# Substitutions in a minibinder against a YopX domain protein

The target was a YopX protein domain-containing protein from Bacillales.

Target sequence: MLQQIRIGKWLLEIDPIKTREFYRKDMDVCNCLYCLNYVESTKFLKTPISDIFNELGILPEKPAHLSDFPSEEVGTRIYMGDYHFVGRVIEGELCTVSNFNEMNTIQVENFTLGFTEELVFVPEEFPSPVLQLSFESSMPWVLKENQED

Starting binder sequence: MISLARQLYKLRIEKDYIEKYPDKNDETIEAIKILEKEIEILEKQIKEIFKNIRKEREEEKEERQ

The predicted pose of the binder on its target:
Amino acid sequence: MLQQIRIGKWLLEIDPIKTREFYRKDMDVCNCLYCLNYVESTKFLKTPISDIFNELGILPEKPAHLSDFPSEEVGTRIYMGDYHFVGRVIEGELCTVSNFNEMNTIQVENFTLGFTEELVFVPEEFPSPVLQLSFESSMPWVLKENQED
Amino acid sequence: MISLARQLYKLRIEKDYIEKYPDKNDETIEAIKILEKEIEILEKQIKEIFKNIRKEREEEKEERQ
Repeated sequence: MLQQIRIGKWLLEIDPIKTREFYRKDMDVCNCLYCLNYVESTKFLKTPISDIFNELGILPEKPAHLSDFPSEEVGTRIYMGDYHFVGRVIEGELCTVSNFNEMNTIQVENFTLGFTEELVFVPEEFPSPVLQLSFESSMPWVLKENQED
Repeated sequence: MISLARQLYKLRIEKDYIEKYPDKNDETIEAIKILEKEIEILEKQIKEIFKNIRKEREEEKEERQ
């Protein structure tokens, strides 16, 4: 059952129960070094950002797509990626891969978030309607292995 | 840096999307090769930028000492 929620600039209709039910299934998650760091670092997400994931029904350790980049800050790595959830947008400007800026995103802790209908890498059998959360984040390096400088 | 990283992100998404198709013809294979080259160029540019940032930080530390 869809319910309305406001997150920052957006009014959404979401089904967090259906979303969480899907995330509890086995999902393909990349296990390269940088992806492993992202997954481990999600254990340390702080309340404001962790609350958003919980409200949407998303498990933050299971991004649909994840890309990593060097960071200027020592001990961190930059990530960009996407999550899917059951929902649609009622109000608020959507982002795209090409148009991700201060007008169509918000910052919450170490994350910059936006919503998009440009769906990529939607898992098979993901329940409709599908909305995509796109993000950029600076994550701490938490693994024992050293990242490449 | 963010602009180059986002451009690289777009290319990585495009390449991964094309690679998911099981039946690839010569045009698709060529498109993947072009994307691989563009991705490599951007990765090298980003790596060089970080080398320069680290060099500047080392110079600033030496000046303060």

All structures and binding effects described here were computed, and none was measured.

## 1. I46→V and R54→F

In helix 2 of the binder, I46 rested against target P70, and R54 hydrogen-bonded to the backbone of target D149. The predicted effect of replacing both was negative, so the starting design remained the incumbent, the best design so far. V46 still met P70, while F54 lay against target V74. The lost hydrogen bond or the shorter side chain at position 46 could each have been responsible.

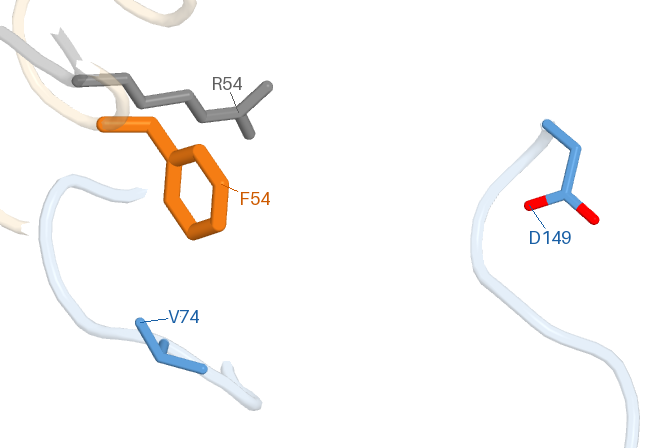
Binder substitution R54→F with target V74 and D149, showing the old side chain in gray, the new one in orange and target residues in blue. The close-ups each come from a single predicted structure, whose polar contacts are dashed; the text goes by what most predictions agree on, which may be fewer bonds.

## 2. R6→F, I53→Y and R54→K

Binder R6, in helix 1, lay against target M80 and F100, hydrogen-bonded to the V97 backbone and formed a salt bridge with E136. In helix 2, I53 touched target E72 and R54 bonded to target D149. This variant had a strongly negative predicted effect and was discarded. It could not be placed reliably on the target. Phenylalanine cannot reproduce the polar interactions of R6, a plausible cause, although the other substitutions may have contributed.

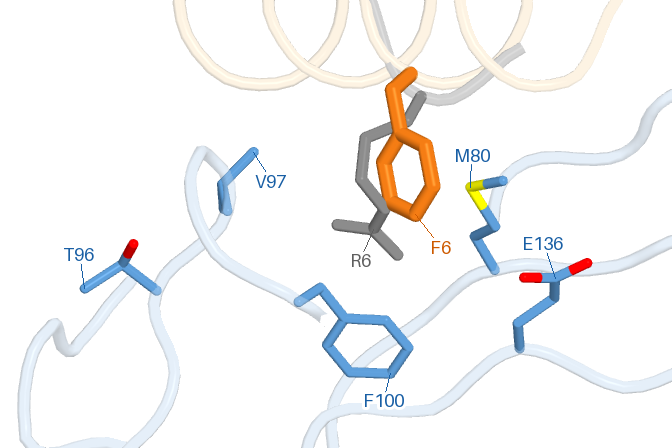
Binder R6→F with target M80, T96, V97, F100 and E136.

## 3. R12→M, I13→R and D16→Q

Along helix 1, binder R12 hydrogen-bonded to target S67 and the D68 backbone, and I13 touched target V97 and F121. Binder D16 hydrogen-bonded to target H65 and also met F121. Together the substitutions were predicted to be neutral, and the incumbent stood.

M12 lay against target F69, R13 formed a salt bridge with target D82 while retaining V97, and Q16 only grazed H65 and F121. Binder M1 gained contact with target P70, S71 and E72, but binder R6, Y9 and K10 lost hydrogen bonds. These gains and losses may have offset each other.

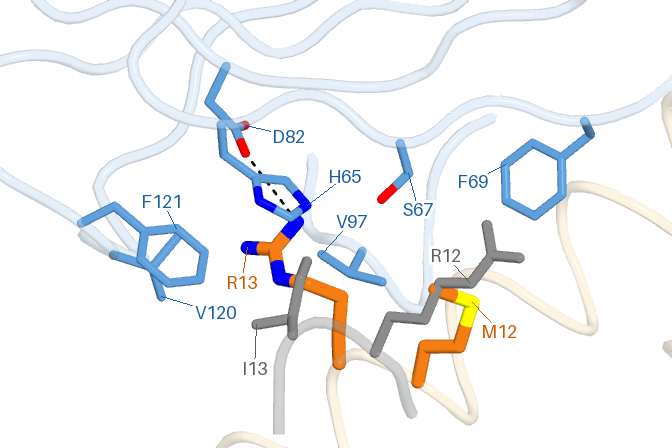
Binder I13→R and R12→M with target H65, S67, F69, D82, V97, V120 and F121.

## 4. R6→Y

This variant changed only binder R6, which engaged target M80, V97, F100 and E136. The predicted effect was negative, and arginine was retained. No dependable bound arrangement emerged. The result showed that position 6 mattered in its own right, probably because arginine combines a flexible nonpolar stem with a charged, hydrogen-bonding tip, which a neutral aromatic ring cannot imitate.

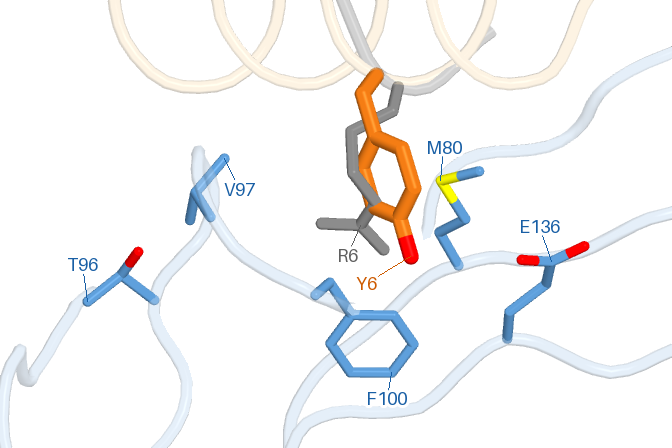
Binder R6→Y with target M80, T96, V97, F100 and E136.

## 5. R54→W

Tryptophan replaced binder R54, the helix 2 residue bonded to the backbone of target D149. With a neutral predicted effect, the substitution was not adopted. W54 merely brushed target S71 and E72. The D149 hydrogen bond therefore appeared dispensable, making its loss a less likely explanation for variant 1.

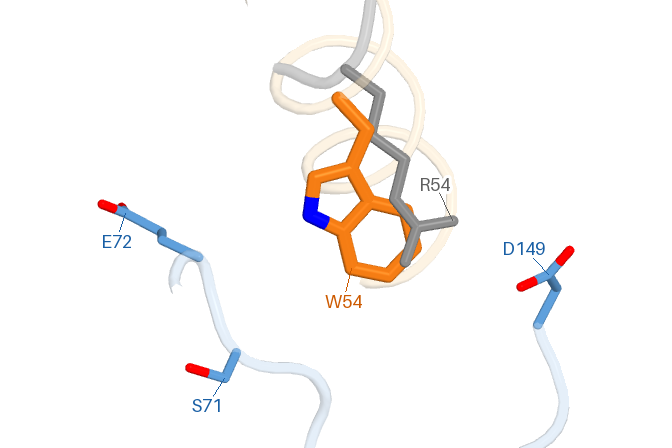
Binder R54→W with target S71, E72 and D149.

## 6. A5→L

Binder A5, early in helix 1, touched target F69 and offered only a methyl side chain. Leucine had a positive predicted effect, and this variant became the incumbent. L5 kept the F69 contact and reached target I78. Elsewhere, binder I2 came against target E136, and binder R54 lost its bond to D149. The larger side chain probably covered a hydrophobic patch that alanine had left partly open.

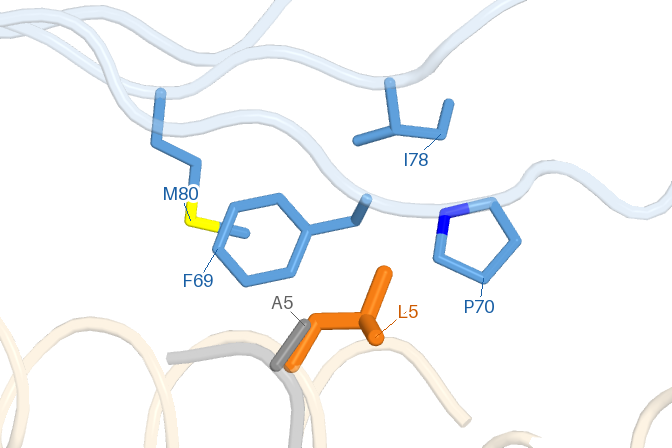
Binder A5→L with target F69, P70, I78 and M80.

## 7. I2→R, Y9→F and D16→E

In helix 1 of the new incumbent, I2 touched target E136. Binder Y9 lay against target S67, F69 and M80 and hydrogen-bonded to D82 and the G81 backbone, while binder D16 engaged target H65 and F121. The combined predicted effect was positive, and all three substitutions were carried forward with L5.

R2 formed a salt bridge with E136. F9 gave up the tyrosine's hydrogen bonds but sat against target H65, S67, F69, M80 and G81, and E16 kept only the F121 contact. Binder L5 exchanged target I78 for M80, and binder Y17 reached F121. Charge pairing at position 2 or a better-seated ring at position 9 could explain the gain, but no substitution was tested alone.

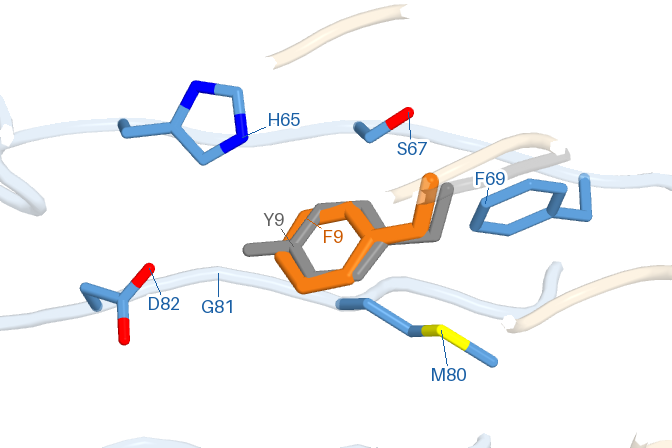
Binder Y9→F with target H65, S67, F69, M80, G81 and D82.

## 8. D23→V

Binder D23 sat in the loop between the helices, without a persistent target contact. The prediction for valine was neutral, leaving the incumbent in place. V23 likewise found no partner, which probably explains why removing the charge mattered little.

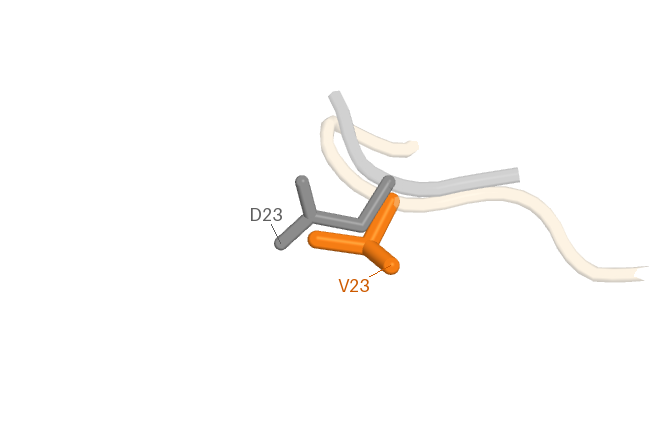
Binder D23→V, with no target residue near enough to be drawn.

## 9. K20→R

Binder K20, late in helix 1, leaned on target F121. Exchanging it for arginine made no appreciable predicted difference, and lysine stayed. R20 touched the same ring, suggesting that the two long, basic side chains were interchangeable here.

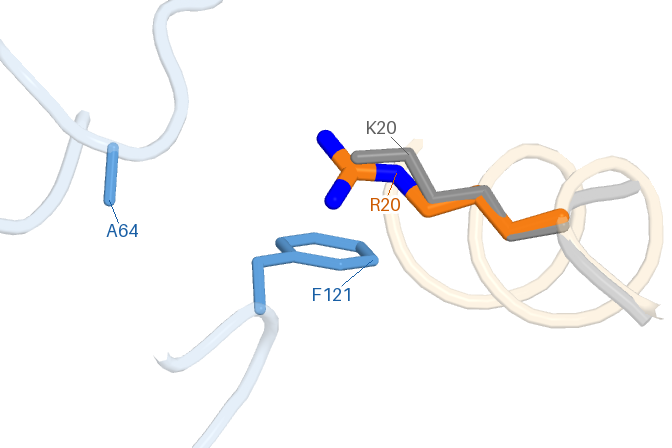
Binder K20→R with target A64 and F121.

## 10. L5→F and K20→A

At opposite ends of helix 1, binder L5 contacted target F69 and M80, and binder K20 contacted target F121. The pair produced a positive predicted effect and entered the incumbent. F5 spread across target F69, P70 and I78, whereas A20 made no lasting contact. Binder F9 lost touch with F69, and binder R57 lost a salt bridge with target E72. Broader coverage of the hydrophobic patch by an aromatic ring is a reasonable explanation, although a contribution from K20→A was not excluded.

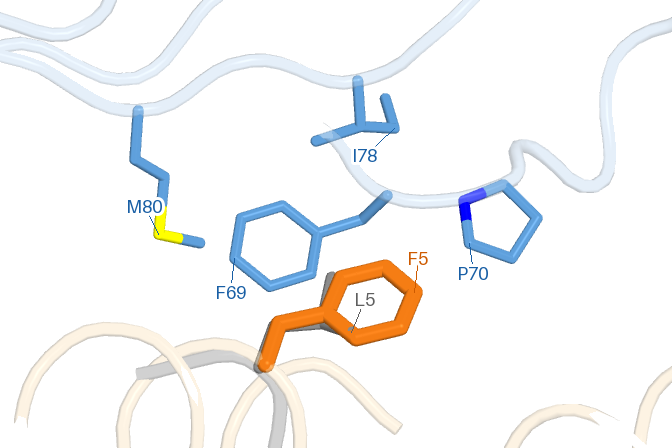
Binder L5→F with target F69, P70, I78 and M80.

## 11. R6→K, I46→H and F50→Y

Binder R6 still engaged target M80, V97, F100 and E136. In helix 2, I46 touched target P70, and F50 covered target P70, S71 and E72. The predicted effect was strongly negative, and the variant was dropped. Its position on the target was too uncertain to assign contacts. Lysine preserves charge but lacks arginine's reach and hydrogen-bonding geometry, and the other substitutions added polarity beside P70. Any of these changes could have been harmful.

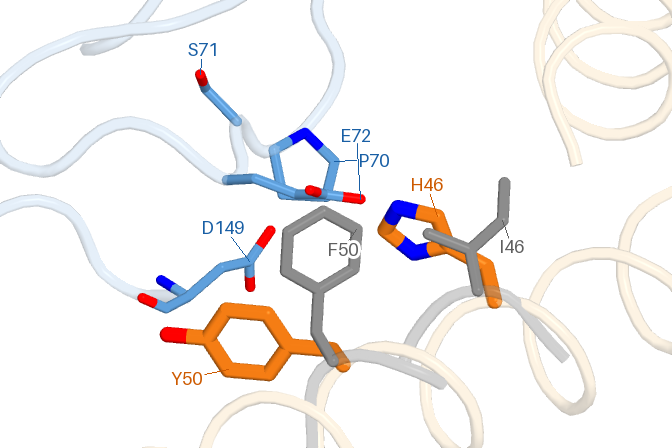
Binder F50→Y and I46→H, overlaid on the incumbent's pose, with target P70, S71, E72 and D149.

## 12. E63→D

Near the end of helix 2, binder E63 had no stable contact with the target. Shortening it to aspartate was predicted to be neutral, and the incumbent was kept. D63 also remained unengaged. Binder F5 gained contact with target M80, and binder R54 formed a salt bridge with target D149, but these shifts brought no evident benefit.

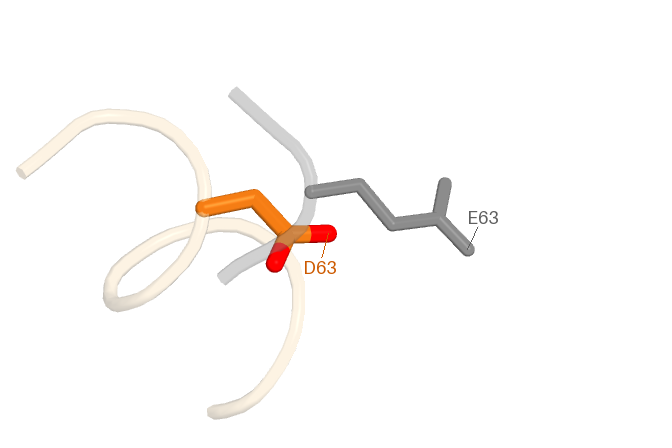
Binder E63→D, with no target residue close enough to be shown.

## 13. F5→R, R6→L and E16→Q

Binder F5 covered target F69, P70 and I78, binder R6 engaged target M80, V97, F100 and E136, and binder E16 touched target F121. A negative predicted effect ruled this variant out.

R5 lay along F69, I78 and M80 and formed a salt bridge with E136. L6 retained M80 and F100 without the polar interactions, and Q16 still met F121. Binder R2 gained contact with target F100 and T112, including a hydrogen bond to the latter. Moving the arginine one position apparently did not make up for losing the F5 ring and the V97 backbone bond, though the individual costs were unresolved.

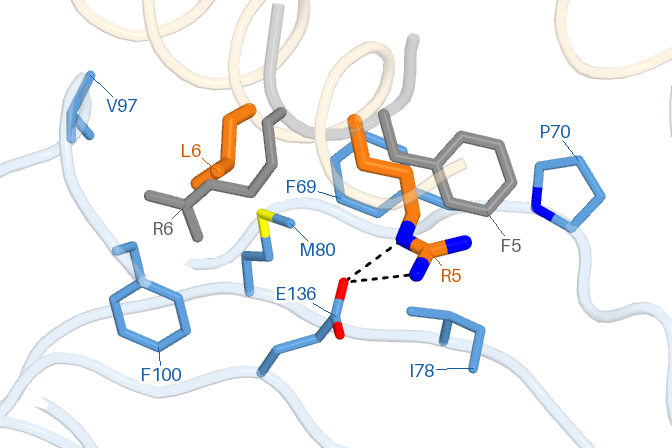
Binder F5→R and R6→L with target F69, P70, I78, M80, V97, F100 and E136.

## 14. R6→M, E16→V and R57→K

Binder R6, with its links to target M80, V97, F100 and E136, was replaced together with binder E16, which touched target F121, and binder R57, which hydrogen-bonded from helix 2 to the target E72 backbone. The result was a large negative predicted effect, and the incumbent held.

M6 touched M80 and V97 but lost F100 and the polar interactions. V16 stayed against F121, and K57 formed a salt bridge with E72. Binder F5 gained target M80, while binder Y17 reached target V120 and hydrogen-bonded to the F121 backbone. Loss of R6 was the likeliest cause, given variant 4, but the contacts did not fully explain the size of the decline.

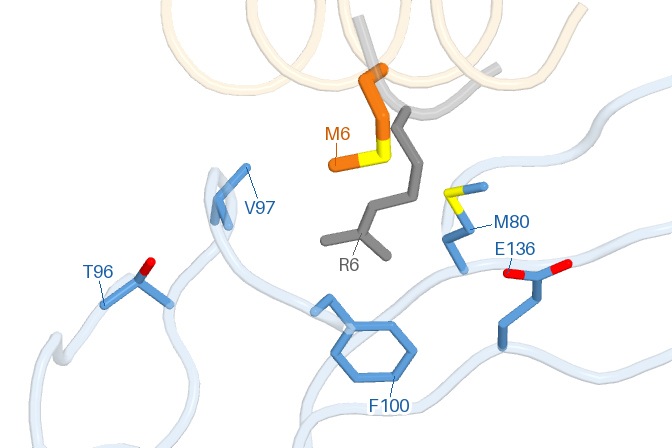
Binder R6→M with target M80, T96, V97, F100 and E136.

## 15. F5→G, L8→F and Y17→R

In helix 1, binder F5 lay on target F69, P70 and I78, binder L8 also touched F69, and binder Y17 met target F121. The predicted effect proved strongly negative, so none of the substitutions was kept. No reliable complex was obtained. Glycine probably uncovered the hydrophobic patch and may have destabilized the helix, although crowding by F8 or loss of the Y17 ring could also have mattered.

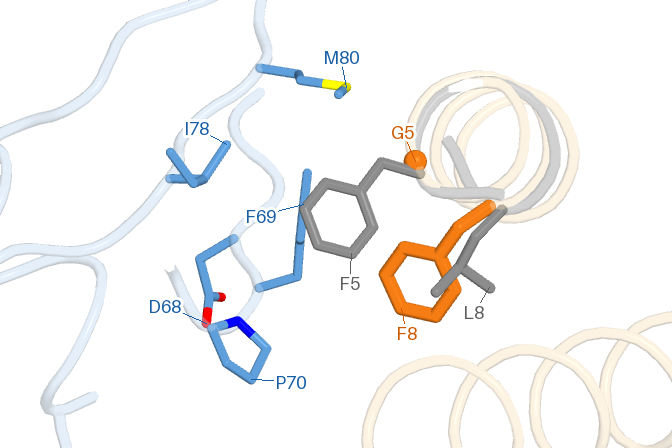
Binder F5→G and L8→F with target D68, F69, P70, I78 and M80.

## 16. A20→R

Binder A20, late in helix 1, had no consistent partner on the target. Arginine was neutral in its predicted effect, and alanine remained. R20 restored a contact with target F121, which, together with variant 9, suggested that touching this ring from position 20 contributed little.

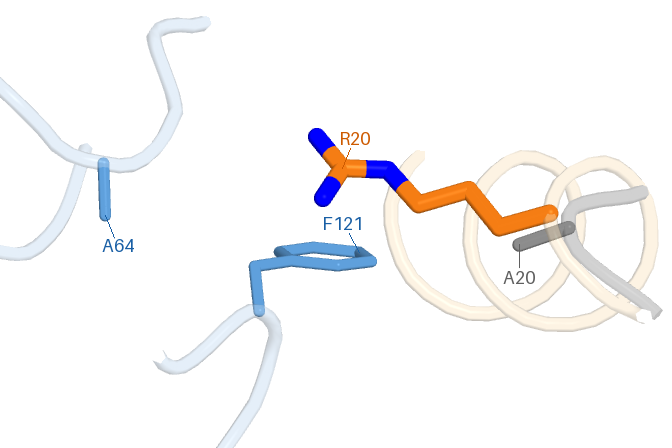
Binder A20→R with target A64 and F121.

## Final design and target preferences

The best design was variant 10, which carried I2→R, A5→F (by way of leucine), Y9→F, D16→E and K20→A. Relative to the start, the predicted effect was strongly positive, and the interface was modelled with confidence.

Final binder sequence: MRSLFRQLFKLRIEKEYIEAYPDKNDETIEAIKILEKEIEILEKQIKEIFKNIRKEREEEKEERQ

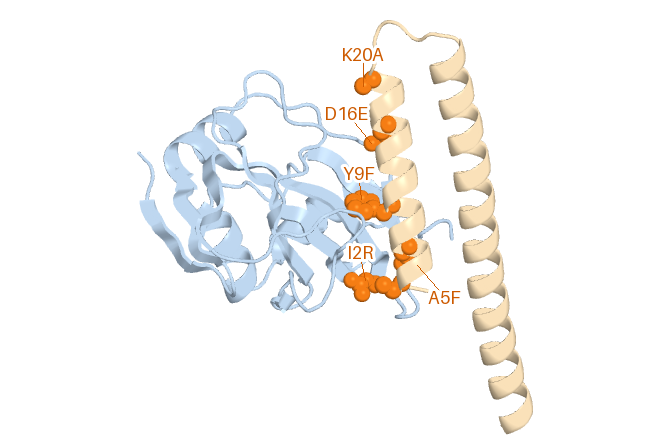
The final complex, with the target in pale blue, the binder in pale orange and side chains that differ from the start as orange spheres.

The predictions favored an interface carried mainly by binder helix 1, with the clearest evidence at positions 5 and 6. Position 5 preferred a large hydrophobic side chain against target F69 and I78: leucine improved on alanine, and the best design carried phenylalanine. Position 6 preferred arginine, which lay across target M80 and F100 while bonding to the V97 backbone and E136. Every variant that replaced it fared worse, although only tyrosine was tested alone.

Arginine at binder position 2 near target E136, phenylalanine at 9 over target M80 and G81, and glutamate at 16 beside target F121 were favored as a group. Binder L8, I13 and Y17 supplied further packing, and K10 and R12 supplied hydrogen bonds, but their separate contributions were not established. In helix 2, the best design kept hydrophobic I46 and F50 against target P70, and variants altering them declined, always with other substitutions present.

Single substitutions at binder positions 20, 23, 54 and 63 made little predicted difference, and added contacts did not reliably bring improvement. The predictions argued most directly against replacing R6 and, more tentatively, against glycine or a charged residue at position 5 and smaller or more polar side chains facing target P70.